# Designing a minibinder against a Bacillota chorismate mutase

A helical valine near the C-terminus of this Bacillota chorismate mutase offered a hydrophobic foothold on a surface rich in lysine and glutamate. The starting design, a 75-residue minibinder, covered it with the face of a β-sheet. Every structure and binding effect described here was predicted by computation, and none was measured.

Target sequence: MITVGIRGAITVEKNTKECIFASTKELVSEIMKQNNLKEQDIASIIFTATPDLDAAFPAAAVREMGLNEAALLDAVEMNVKSSMPRVIRVLMHVNVKEGFKPKHIYLKEAVKLRSDMFCKK

Starting binder: GEEIPVLIAYKNKKGKWGYISEMFYYDRDDDDSEDEVKKVIQEFVDEAIKILKKEVSDVEEYYVMVNGEPYPYKQ

The two are predicted to dock like this:
Amino acid sequence: MITVGIRGAITVEKNTKECIFASTKELVSEIMKQNNLKEQDIASIIFTATPDLDAAFPAAAVREMGLNEAALLDAVEMNVKSSMPRVIRVLMHVNVKEGFKPKHIYLKEAVKLRSDMFCKK
Amino acid sequence: GEEIPVLIAYKNKKGKWGYISEMFYYDRDDDDSEDEVKKVIQEFVDEAIKILKKEVSDVEEYYVMVNGEPYPYKQ
């Protein structure tokens, strides 16, 4: 067993509890699905939200999903000029078999945060 | 075999972003060449794009990820 970090991000349509919860659940669910994770594999999930997303805590959405064993942390994202607005980012730490290859998940406009992947069209 | 996730993030003509997520099954033979693997992966990507265009009538641009990595598909 080894510990691996998994990254992810999603843009949120509006600064409302409903939109923040929906986007958080989508992102966490997709990370778990593509990485074949069970709840017990997840040691911790660290969320950041850009400062324009202050209507709710992303971690509360994870509790609604029934994920009760993982350690959760919400934080405000670095307020860098010209950064993408309305973004929830995740750093998830998981305990998995050696040889595991993490699949990082970028949903909606947050796919552009991996600019090194899409710089040529 | 293994499961191959294909995720497509897209923007519609109204400026709204969405995504589709498809899971494909590849019964990979240990003797499969790199070219055979590439061909199968391309077939999965083509099917996922077909699903996108069927489900979303006004796609303006899209970006394909296979196994969490960018796939160089031209729009």

That valine, target V111, lay against binder residues A9, W17, Y63 and M65. Each candidate was built from, and compared with, the best design so far, called the template.

## W17T and P70H

Combining W17T with P70H ranked far worse. On the binder's second strand, W17 had rested against target K108, E109, V111 and K112, while the loop residue P70 had met target M117 and F118. Threonine cannot cover the area of an indole ring, a plausible cause, but the candidate had no reliable binding pose and the two effects could not be separated.

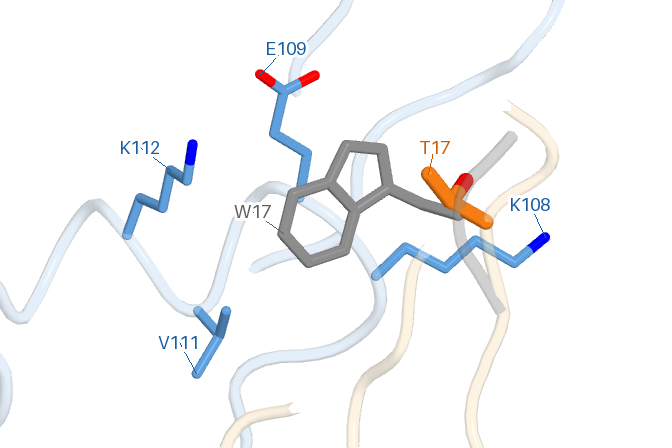
W17T, laid onto the earlier pose, with the old side chain gray, the new one orange and target K108, E109, V111 and K112 blue. The close-ups each come from a single predicted structure, whose polar contacts are dashed; the description keeps to bonds found in a majority of the models.

## K16H and E69Q

The K16H and E69Q pair was predicted to bind far more weakly. Second-strand K16 had formed a salt bridge with target E13, and loop residue E69 another with target R114. Both replacements are largely uncharged, so lost electrostatic attraction may explain why the binder could no longer be placed with confidence.

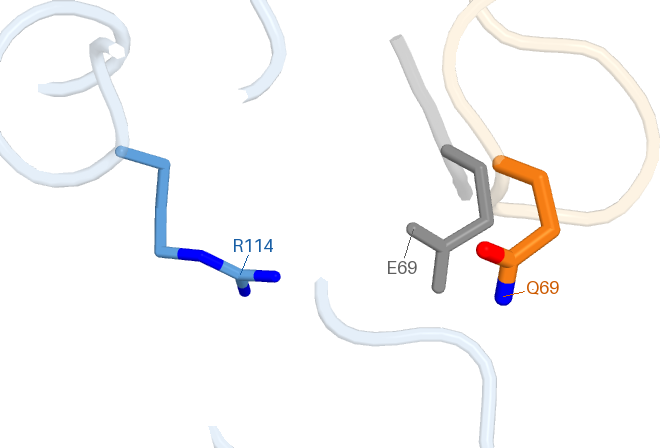
E69Q beside target R114.

## Y19L

Y19L was predicted to be strongly deleterious. This second-strand tyrosine had lain against target L107 and K108, and no dependable complex emerged without it. Leucine is hydrophobic too, which suggests that the ring's reach, flat shape or hydroxyl mattered.

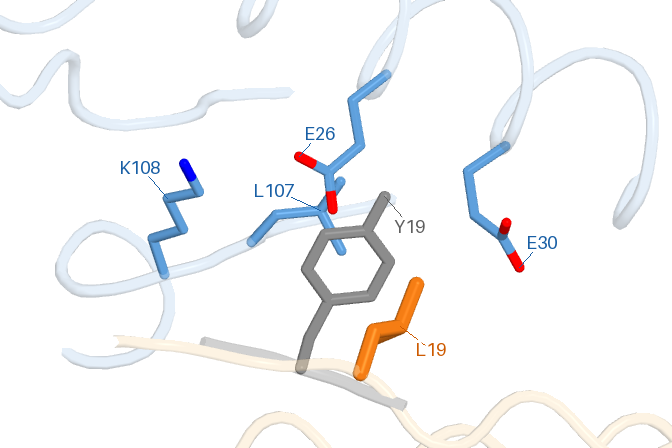
Y19L with target E26, E30, L107 and K108.

## I49V and E55K

Together, I49V and E55K ranked better, and both entered the template. They sit in the binder's helix, and neither position made a consistent target contact before or after. One trims a methyl group and the other reverses a charge, but the contacts do not explain the gain.

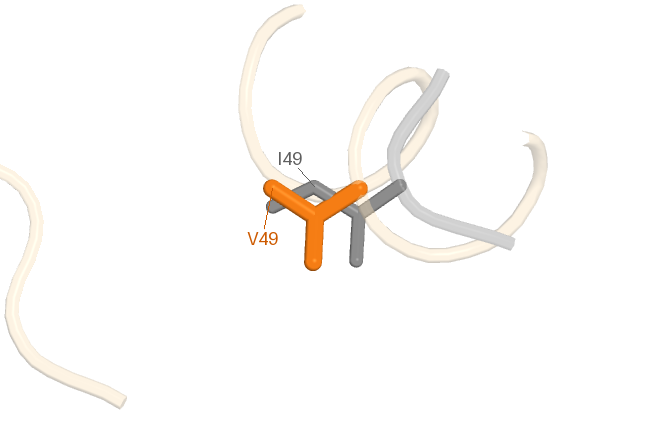
I49V, with no target residue near enough to draw.

## A9N

A9N was expected to enhance affinity and was carried forward. The first-strand alanine had touched only target V111. Asparagine kept that contact, reached target L107 and K108, and hydrogen-bonded to the backbone of Y106 and K108.

A small amide can both donate and accept hydrogen bonds, making it a natural partner for exposed main chain. That probably outweighed the contacts lost between binder L7 and target E30, and between binder M65 and target V111.

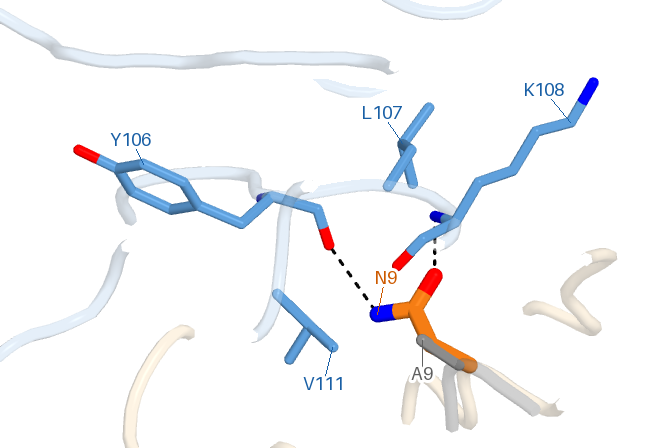
A9N among target Y106, L107, K108 and V111.

## E69D

E69D was predicted to be neutral and was not kept. The shorter acid preserved the loop's salt bridge to target R114, but also stayed near the like charge of target D116, so the electrostatic balance apparently changed little. Elsewhere, binder P5 lost touch with target K103.

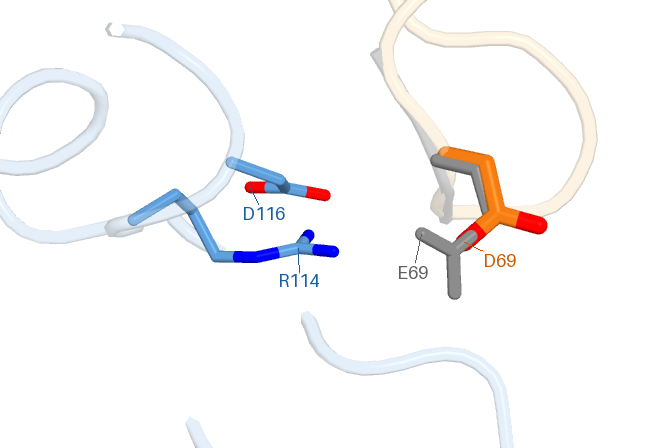
E69D near target R114 and D116.

## N9W

With N9W, the candidate ranked far worse and lacked a convincing pose. Tryptophan removed the amide that had bonded to the backbone of target Y106 and K108. Since alanine had been accommodated without those bonds, the added bulk was probably also to blame.

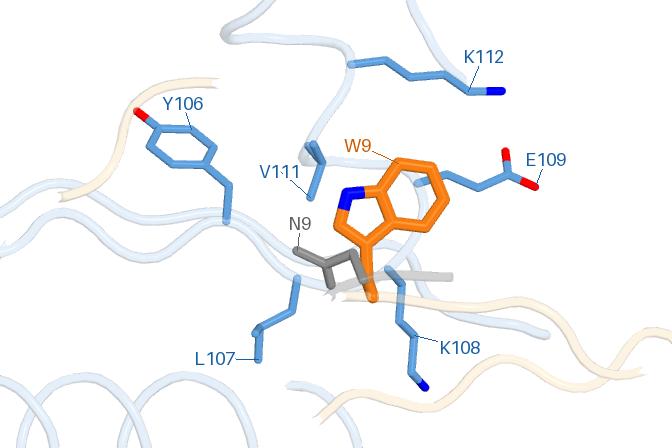
N9W with target Y106, L107, K108, E109, V111 and K112.

## Y63E

Y63E was expected to reduce affinity. On the third strand, tyrosine's contact with target V111 gave way to a salt bridge with target R114. Meanwhile, binder E69 lost its own bridge to R114, and binder N9 and P70 stopped packing against target K108 and M117, respectively. The new acid seems to have taken over an existing partner while sacrificing hydrophobic coverage.

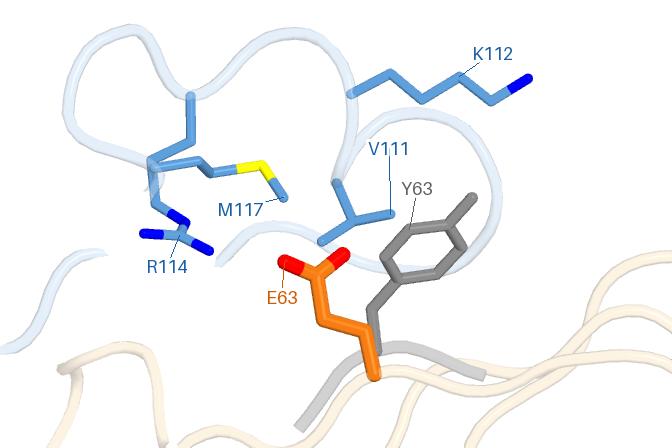
Y63E with target V111, K112, R114 and M117.

## P70M

P70M left the ranking essentially unchanged, so proline stayed. In the template, this loop residue touched target D116 and M117, whereas methionine met only M117. A longer, flexible hydrophobic side chain apparently had little to add.

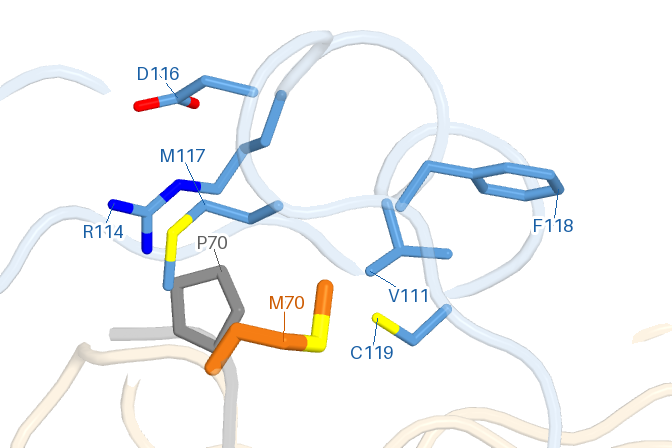
P70M with nearby target residues, including D116, M117 and F118.

## M23L and Y63E

Pairing M23L with Y63E ranked worse. On the second strand, leucine leaned on target K33 as methionine had, and binder S21 gained hydrogen bonds to that lysine. E63 again traded target V111 for R114, with the same losses at binder N9, E69 and P70. Given its result alone, Y63E was the likely cause, and M23L did not rescue it.

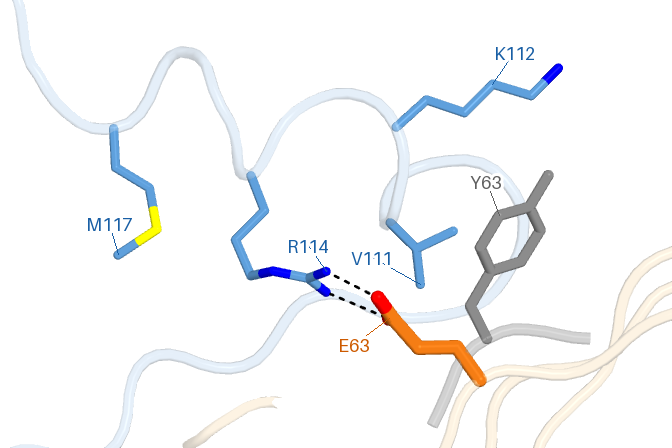
Y63E in the double mutant, with target V111, K112, R114 and M117.

## S21N

S21N was predicted to bind much more weakly. Like serine, asparagine hydrogen-bonded from the second strand to target E30, and binder Y19 even gained a contact with that glutamate. These contacts do not account for the drop, although the larger amide may have fitted less comfortably.

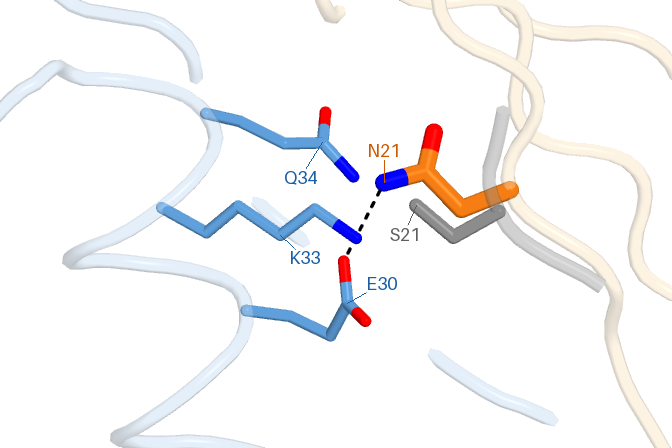
S21N beside target E30, K33 and Q34.

## E61L

E61L ranked about level with the template and was set aside. The third-strand glutamate had only grazed target K112, and leucine found no lasting partner, consistent with a peripheral position.

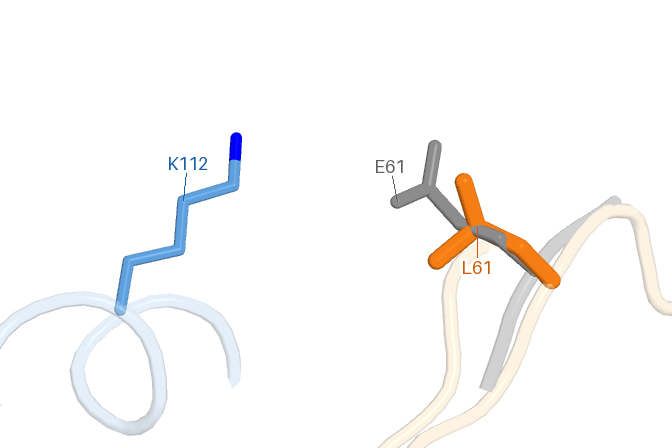
E61L near target K112.

## W17M

A large loss of affinity was predicted for W17M. Methionine still reached target K108 and E109 but no longer V111 or K112, and binder K11 came close to the like charge of K112. This single mutation supported the idea that the broad indole bridged a patch that a slender chain could not span.

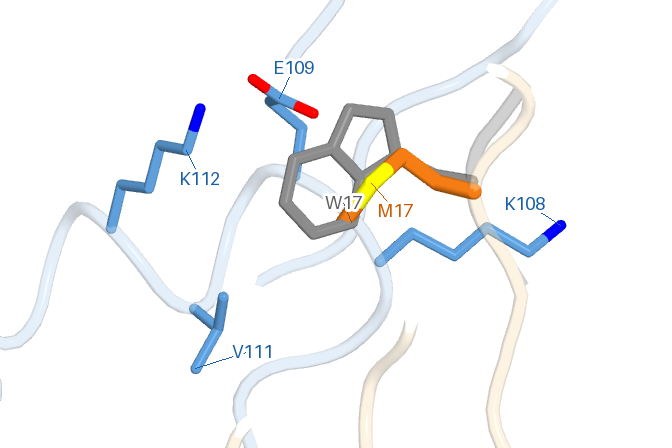
W17M against target K108, E109, V111 and K112.

## E61Q

E61Q made no appreciable difference to predicted binding and was not adopted. Glutamine lost the glancing contact with target K112. As with leucine, removing the charge here seemed to cost little.

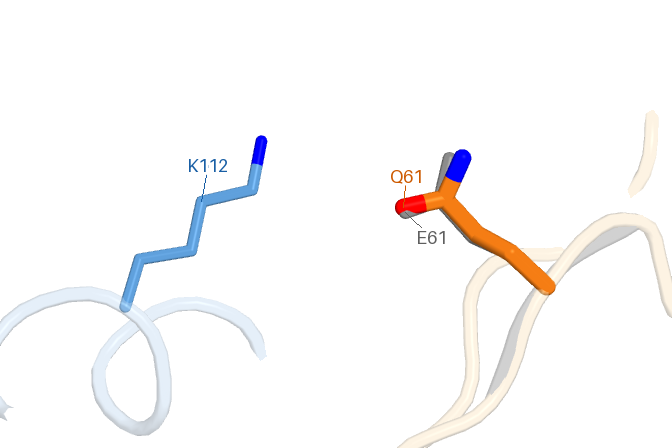
E61Q near target K112.

## L7F

The L7F candidate ranked far worse. Leucine on the first strand had nestled against target L107, whereas phenylalanine yielded no trustworthy pose. Both are hydrophobic, so the larger, rigid ring probably did not fit the available space.

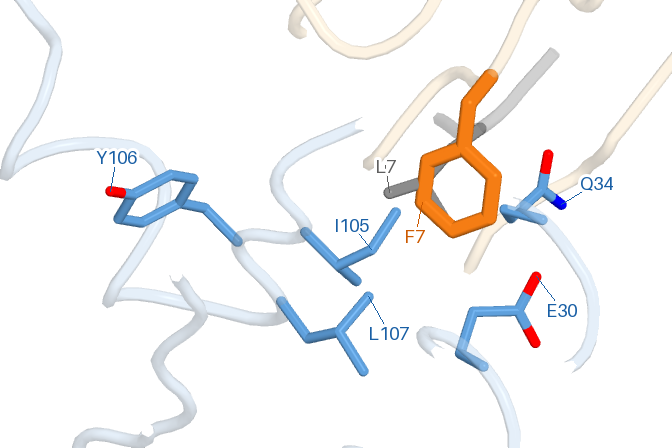
L7F with target E30, Q34, I105, Y106 and L107.

## P5G and P70E

Taken together, P5G and P70E were predicted to be neutral, and neither was retained. First-strand P5 had contacted target Q34 and K103, while glycine merely brushed Q34. E70 kept target M117 but not D116. Binder S21 gained hydrogen bonds to target K33 and Q34, which may have offset the lost packing.

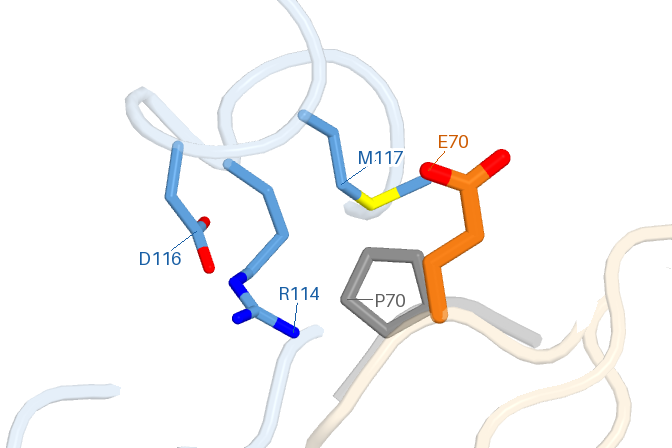
P70E beside target R114, D116 and M117.

## Y63F

Y63F ranked about the same, leaving the template unchanged. Phenylalanine maintained the contact with target V111 and also touched M117. Set beside Y63E, this suggests that the ring was the useful part and the hydroxyl dispensable.

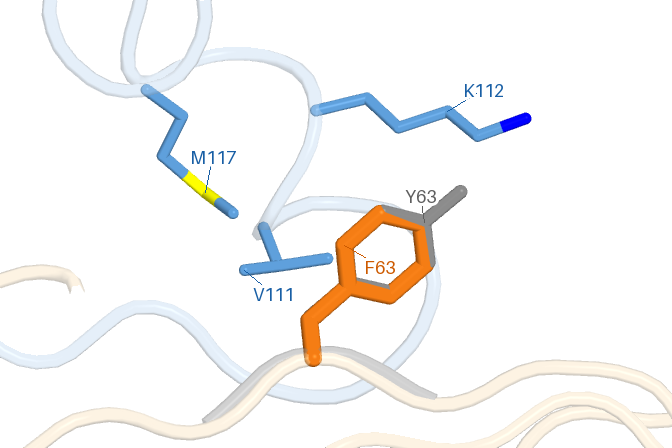
Y63F with target V111, K112 and M117.

## The resulting design

The best design carried A9N, I49V and E55K, and it ranked far better than the start, with a confidently predicted interface.

Final binder: GEEIPVLINYKNKKGKWGYISEMFYYDRDDDDSEDEVKKVIQEFVDEAVKILKKKVSDVEEYYVMVNGEPYPYKQ

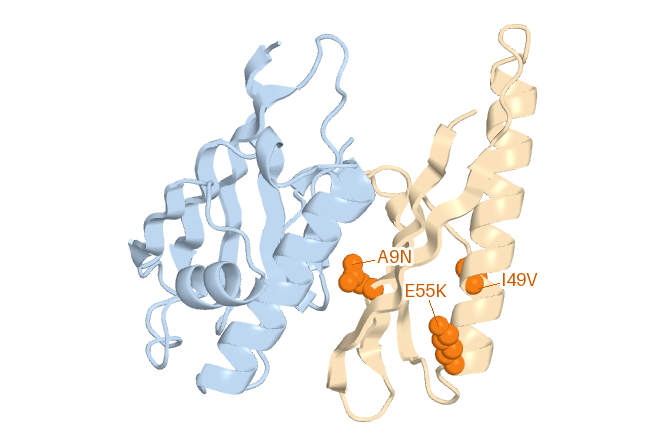
The final complex, with the target pale blue, the binder pale orange and the side chains changed by A9N, I49V and E55K as orange spheres.

## What this target wants from a binder

The predictions favored a sheet fitted closely to the target stretch from Y106 to K112. On the binder, that meant asparagine at position 9 to bond with the target's backbone, tryptophan at 17 to reach V111 and K112, and leucine at 7 against L107. Tyrosine was preferred at 19, where in the final model it also hydrogen-bonded to target E26. Either tyrosine or phenylalanine served at 63, and serine was favored at 21, facing target E30.

The salt bridges from binder K16 and E69 looked worth preserving, though they were only mutated to uncharged residues together, and aspartate sufficed at 69. Binder positions 5, 61 and 70 tolerated some variation, while the helix mutations were favored as a pair for unexplained reasons. The predictions argued against larger side chains than these at 7, 9 and 21, against giving up the rings at 17 and 19, and against an acid at 63 that competes for target R114.